# Fitting a nanobody to a DUF1428 protein

A surface that mixes greasy side chains with charges and exposed backbone poses a chemical problem: a binder must cover the nonpolar parts without stranding polar groups that would otherwise bond to water. The site here, formed by helices and loops rich in methionine, is such a surface. It belongs to a DUF1428 domain-containing protein from an unclassified Massilia, and the sequence may be just one domain.

Target: MSRRCAAIWREFGAQEFRECVADDVKPGKLTSFPQSVDLRDGELVVFSWIVYPSRARRDEVNAKVMDDPRMAEFMKPENIPFDGKRMMIGGFEMVVDA

Starting binder, a 115-residue nanobody: QVQLQESGGGLVQPGGSLRLSCAASGSDFYRYLMGWYRQPPGKQREWVATIFSNGSTEYADSVKGRFAISRDNAKNTVYLQMNDLKPEDTAVYYCNAVYLFLFSWGQGTQVTVSS

Modelled complex:
């Protein structure tokens, strides 16, 4: 899903599409990435982000992506997790672009 | 995340019809890809049909021409009209909603096709 999806997002105007697997992510005493998604034994946390030129362009790009017929390929059972409740999604404003 | 509740399952004879409904809670339903999946007894869950936010549809070959997926954005509901039902259509049917990387599943509704 990831590389094919990234190409679609970039085609419609996303500036960056990144997806990373946990490399050095540890449980915390009070909070941590594993706790936030109720990570189970044998699983790895995935952290992904998409960069857009603006909030308005994000909404426009996302709407175009969701209407693209190529998204149907990613609806195959092997590509869809059965437990989507263990995901976190949010929008952020980039305040430092170094 | 959107919450989903399927209904409309039941027992039907071969050649019969059923209409499944999936009610979604939450705003922005119109932005979601909606789908139907099924899990036959003793088998893995398989894709049945998808309806995009723009109303276009895709179907698995095994149901093409017999099943029709539709949506009513005013009622936050997606439907699966199942015609010419066969014993191999027996399964628990699940509704699914996808927006970006958010995936939501319903609890399932049983469809049994038996003479």
């Amino acid at each position: 899903m990831s590389r094919r999806c990234a190409a679609i997002w970039r085609e419609f105007g996303a500036q960056e599409f990144r997806e990373c697997v946990a490399d050095d992510v540890k449980p915390g005493k009070l909070t941590s990435f594993p706790q936030s998604v109720d990570l189970r034994d044998g699983e790895l946390v995935v952290f992904s982000w998409i960069v857009y030129p603006s909030r308005a362009r994000r909404d426009e790009v996302n709407a175009k992506v969701m209407d693209d017929p190529r998204m149907a390929e990613f609806m195959k059972p092997e590509n869809i997790p059965f437990d989507g409740k263990r995901m976190m999604i949010g929008g952020f404003e980039m305040v430092v672009d170094a | 995340q959107v919450q989903l509740q399927e209904s409309g399952g039941g027992l039907v004879q071969p050649g019969g019809s059923l209409r499944l409904s999936c009610a979604a809670s939450g705003s922005d339903f119109y932005r979601y890809l909606m789908g139907w999946y099924r899990q036959p007894p003793g088998k893995q869950r398989e894709w049945v049909a998808t309806i995009f936010s723009n109303g276009s549809t895709e179907y698995a070959d095994s149901v093409k021409g017999r099943f029709a997926i539709s949506r009513d954005n005013a009622k936050n509901t997606v439907y699966l009209q199942m015609n010419d039902l066969k014993p191999e259509d027996t399964a628990v049917y699940y509704c699914n909603a996808v927006y970006l990387f958010l995936f939501s599943w319903g609890q399932g509704t049983q469809v049994t096709v038996s003479s």

Numbering is sequential along each chain, not by an antibody scheme. All structures and binding effects are predicted from modelled interfaces, and none is measured. The starting design has no reliably modelled position on the target.

## Step 1: F101W, L102N, F103A

Three neighbouring residues in the binder's CDR3 loop change together, none with dependable starting contacts. For this variant, predicted affinity holds steady, so the starting design stays.

W101 lies against target C5, W9, M71, M75, I80, F82 and M87 and hydrogen-bonds to the F74 backbone. N102 touches target M87 and bonds to the G84 backbone, while A103 finds no lasting partner. These plausible contacts do not explain the lack of gain.

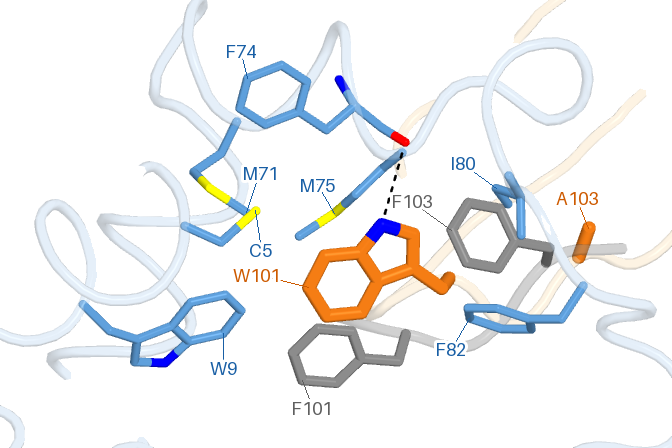
F101W and F103A near target C5, W9, M75 and F82, with old side chains gray, new ones orange and target residues blue. In every panel, a dashed line is a polar contact in that particular model; the text follows the consensus of the predictions, so the two can differ.

## Step 2: L102R

Binder L102, still without defined partners, becomes a long, positive arginine. Predicted affinity is maintained, and the substitution is dropped. The binder remains unplaced, so the result says little about charge here.

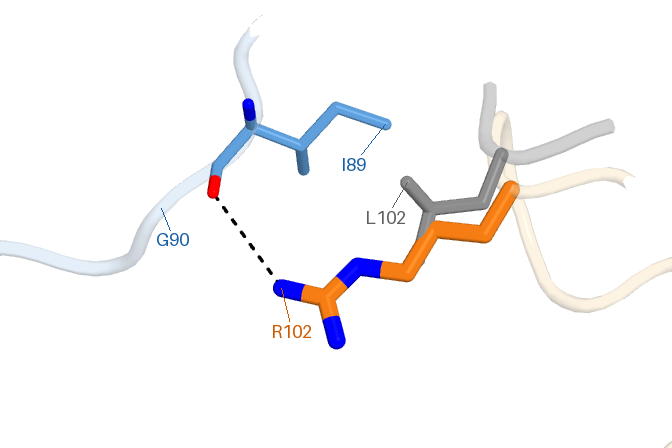
L102R with target I89 and G90.

## Step 3: L102I

The same unplaced leucine becomes its isomer, isoleucine. The modelled interface is likely as good as before, and leucine stays. Moving the side chain's branch point yields no settled binding position.

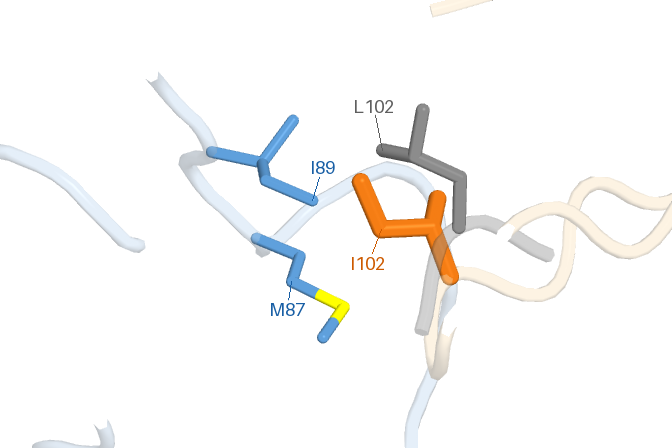
L102I with target M87 and I89.

## Step 4: L102V

Next, L102 shrinks to valine. Computed affinity holds steady. V102 does rest against target I89, but this small nonpolar contact seems insufficient, and the substitution is not kept.

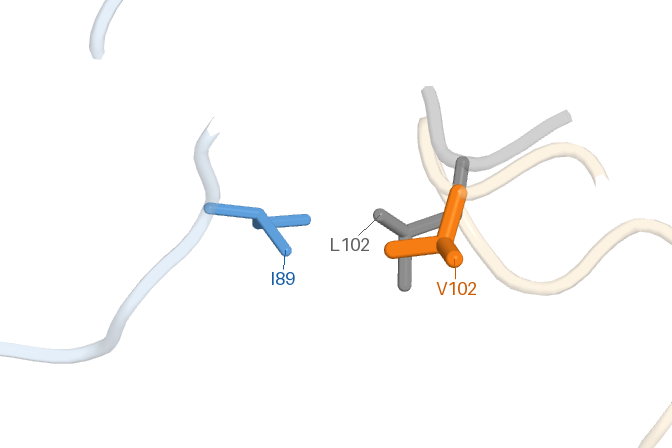
L102V with target I89.

## Step 5: L33M, Y99F, F103V

One CDR1 residue and two CDR3 residues change, all lacking established contacts. Predicted affinity is maintained relative to the start, which remains the best design so far. These nonpolar replacements leave the binder's placement uncertain.

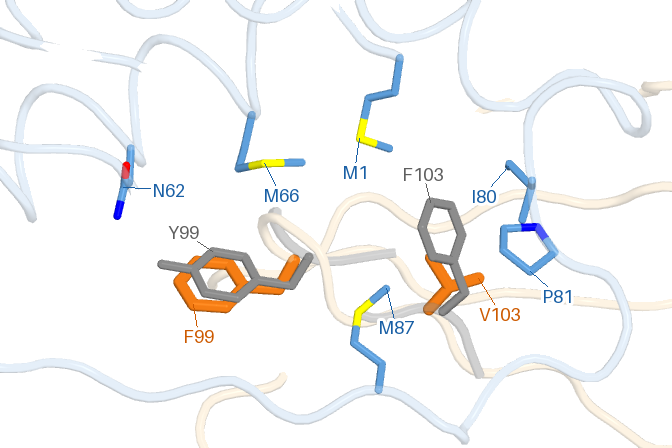
F103V and Y99F with target N62, M66, I80 and M87.

## Step 6: F103Y

Binder F103, with no defined partners, gains a hydroxyl group. The modelled interface is likely far better than the starting one, and F103Y is carried forward.

Y103 sits against target P77, I80 and G84 and hydrogen-bonds to the G84 backbone. A ring with a polar tip plausibly suits this loop, where nonpolar side chains adjoin accessible backbone, and may help fix the binder in one orientation.

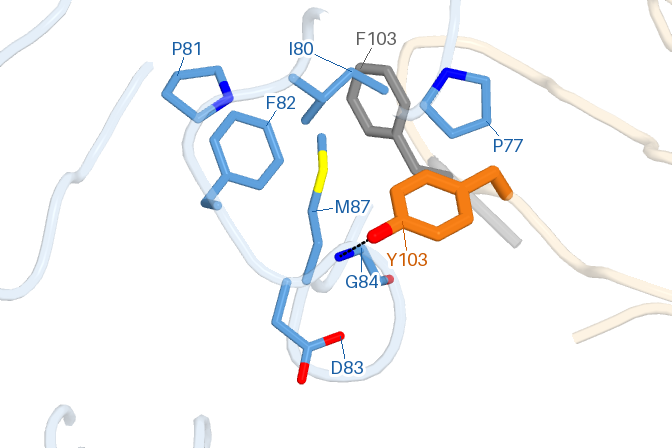
F103Y with target P77, I80 and G84.

## Step 7: F52L

In CDR2, binder F52 rests on target D67, P69 and A72. With leucine there, predicted affinity improves, and F52L is kept.

L52 touches only D67. Binder S53 exchanges a backbone hydrogen bond to D67 for a side-chain one, and binder F101 reaches target C5, although binder E58 now approaches the similarly negative target E73. Removing the bulky ring may let the neighbours settle better.

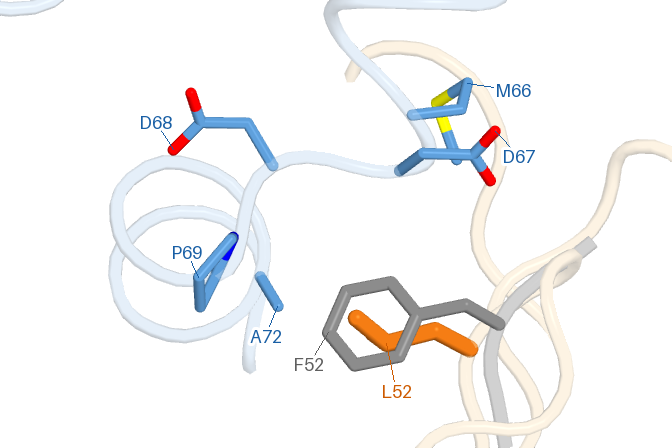
F52L with target D67, P69 and A72.

## Step 8: L52R

Binder L52, which touches target D67, becomes arginine. Predicted affinity decreases relative to the best design so far, so leucine stays.

R52 reaches D67, P69 and A72, as phenylalanine did, but forms no salt bridge with the aspartate. Both larger residues fare worse than leucine, suggesting that a compact side chain fits best.

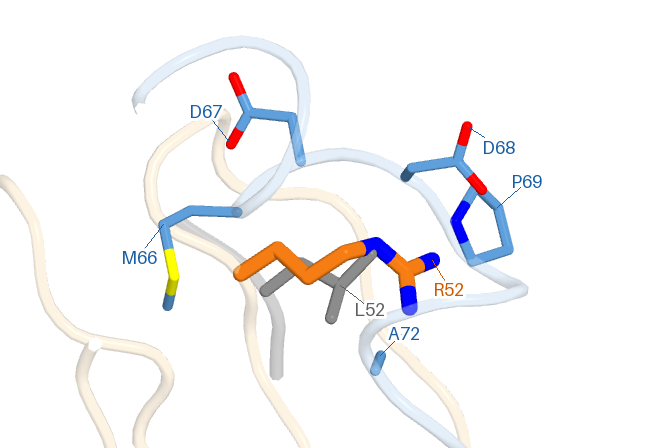
L52R with target D67, P69 and A72.

## Step 9: L102Q

With the binder now positioned, its L102 lies against target M87 and I89. The modelled interface with L102Q is likely better, and the substitution is adopted.

Q102 gives up I89 but still touches M87 and hydrogen-bonds to its backbone. Binder W105 also meets target K85. Glutamine probably suits this spot because its carbon stem packs while its amide satisfies a backbone group.

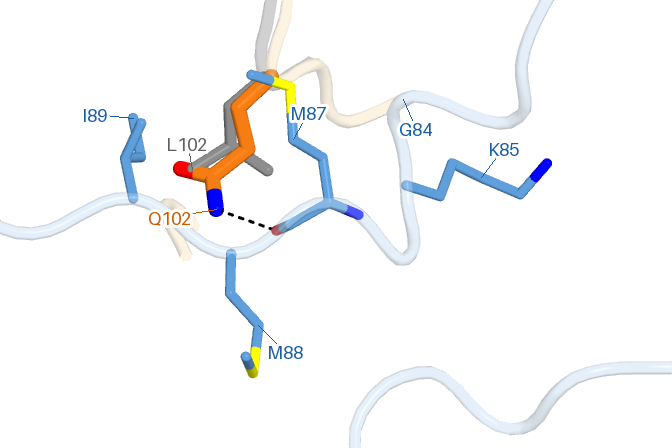
L102Q with target M87, M88 and I89.

## Step 10: V98N

Binder V98, in CDR3, nestles against target M75. For the V98N variant, predicted affinity declines sharply, and valine is retained.

N98 still touches M75, but the binder shifts. Its L33 moves from target A72 to M66, M71 and M75, and hydrogen bonds are lost from binder Q1 to the target K85 backbone and from binder Y37 to target E78. An amide pressed against methionine probably pays for shedding water without gaining a bonding partner.

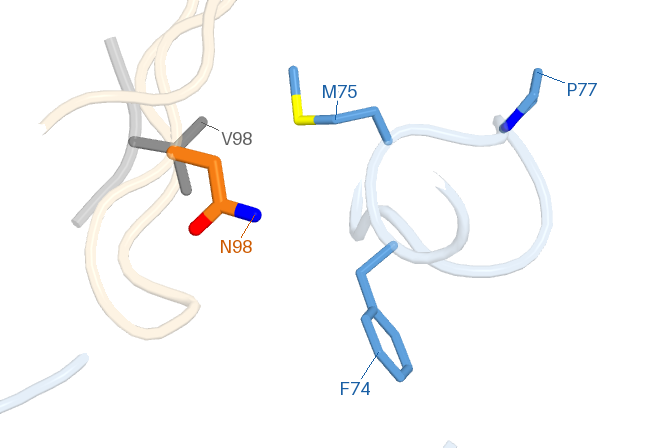
V98N with target F74, M75 and P77.

## Step 11: L100S

Binder L100, which contacts target W9, N62 and M66, becomes serine. Predicted affinity decreases greatly, and the substitution is rejected.

The binder no longer has a dependable placement. Small, polar serine presumably cannot fill the space beside the tryptophan and methionine, which suggests that leucine is an anchor.

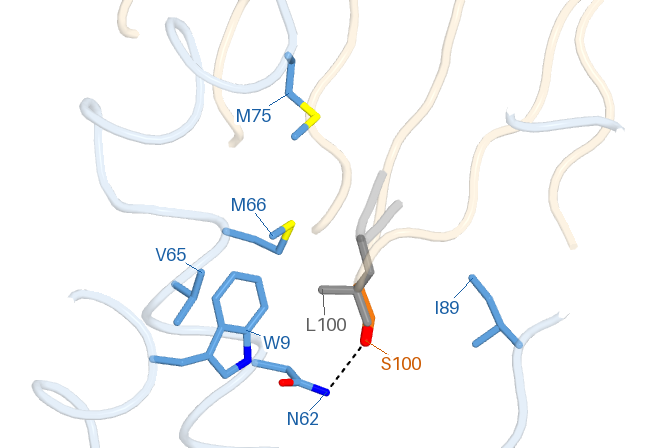
L100S with target W9, N62 and M66.

## Step 12: Q102I

Binder Q102 touches target M87 and bonds to its backbone. With isoleucine instead, the modelled interface is likely worse, so glutamine stays.

I102 covers M87 and I89, but its side chain cannot hydrogen-bond. Binder Y99, L100 and W105 also lose target I89, N62 and K85, respectively. Isoleucine merely matched leucine in step 3, and both trail glutamine in the positioned binder, supporting a role for the amide.

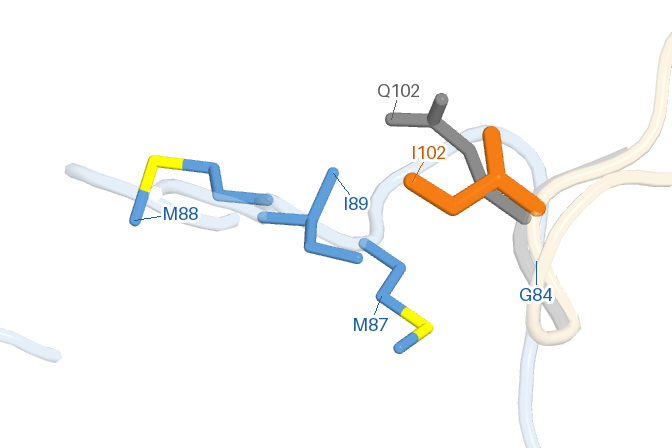
Q102I with target M87 and I89.

## Step 13: Y103N

Binder Y103 now spans target P77, I80, D83, G84 and K85, bonding to the G84 backbone through both its hydroxyl and its own backbone. For Y103N, predicted affinity holds steady, and tyrosine remains.

N103 keeps P77, G84 and the backbone-to-backbone bond, while binder Y37 loses target P77. Evidently neither the ring nor the hydroxyl bond is essential in this design. Tyrosine and asparagine may both suit the loop by being polar, though the contacts do not settle this.

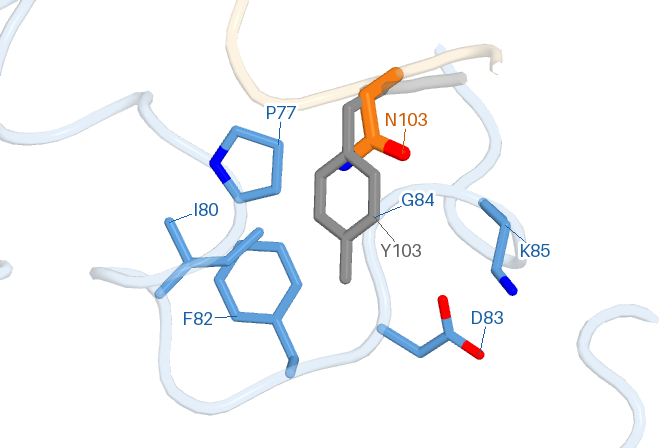
Y103N with target P77, I80 and G84.

## Step 14: R31Y

In CDR1, binder R31 only grazes target M66. Following R31Y, predicted affinity is maintained, and arginine stays.

Y31 just brushes target A63 and M66, while binder Y103 and W105 lose target D83 and K85, respectively. Position 31 is probably too peripheral to matter much.

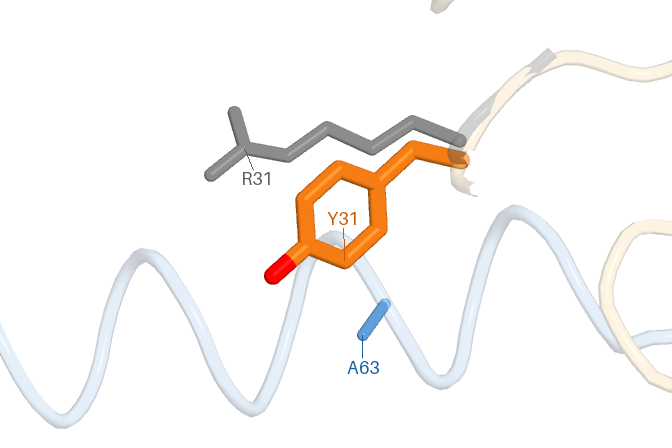
R31Y with target A63.

## Step 15: L33F, V98T, L100F

Binder L33 touches target A72, V98 touches M75, and L100 touches W9, N62 and M66. With all three replaced, the modelled interface is likely far worse, and none is kept.

F33 adds target M66 and M75, F100 adds V65 and M75, and T98 stays on M75. Binder Y99 loses target I89. Two rings may crowd M75, or threonine's hydroxyl may sit poorly against it, but the effects cannot be separated.

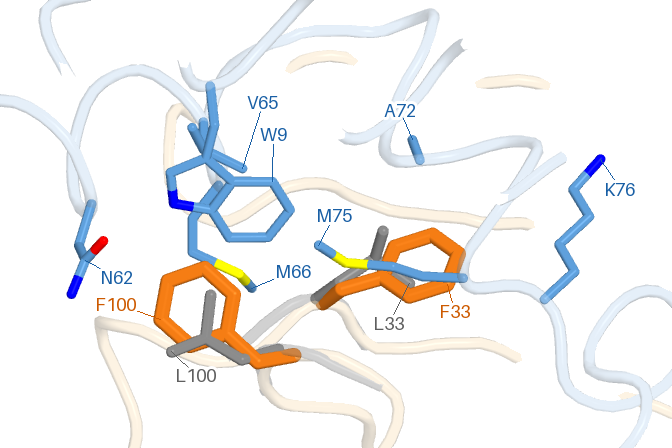
L100F and L33F with target W9, M66, A72 and M75.

## Step 16: L33I, N54K, S56R

Binder L33 rests on target A72. In CDR2, N54 touches target D67 and makes a backbone hydrogen bond with it, while S56 has no consistent partner. For the triple variant, predicted affinity improves, and all three substitutions are kept.

I33 covers target M66 and A72, K54 touches D67 without that bond, and R56 reaches P69. Binder L52 gains target D68, and binder S53 trades its D67 bond for one to the M66 backbone. Binder E58 loses a salt bridge with target K76, and binder Y103 loses target D83. Better packing or added positive charge near the target's aspartates could help, but no single substitution can be credited.

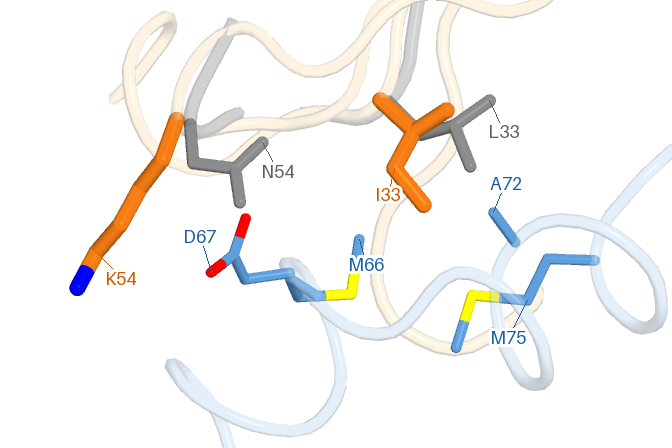
L33I and N54K with target M66, D67 and A72.

## The resulting design

The best design overall carries L33I, F52L, N54K, S56R, L102Q and F103Y. Its interface is confidently modelled, and it is predicted to bind far better than the start.

Final sequence: QVQLQESGGGLVQPGGSLRLSCAASGSDFYRYIMGWYRQPPGKQREWVATILSKGRTEYADSVKGRFAISRDNAKNTVYLQMNDLKPEDTAVYYCNAVYLFQYSWGQGTQVTVSS

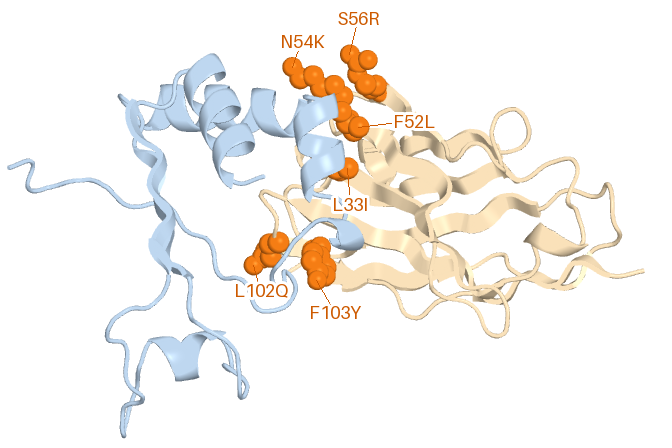
The final complex, with the target pale blue, the binder pale orange and side chains that differ from the start as orange spheres.

## What this target wants

The predictions favor a nonpolar CDR3 core: valine at binder position 98 against target M75, and leucine at 100 against W9, M66 and I89. Binder F101 sits in a hydrophobic cluster that includes target W9, F74 and F82, though it is never varied alone.

Beside that core, they favor residues that both pack and hydrogen-bond to target backbone: glutamine at 102 by M87, and tyrosine at 103 by G84, where asparagine does about as well. Along target M66 to A72, they favor compact leucine at 52 and, as a set, I33, K54 and R56.

They disfavor asparagine at 98, serine at 100, phenylalanine or arginine at 52, purely nonpolar leucine or isoleucine at 102, and the combination of F33, T98 and F100. Across these steps, suitable size and polarity appear to matter more to predicted binding than touching more of the target.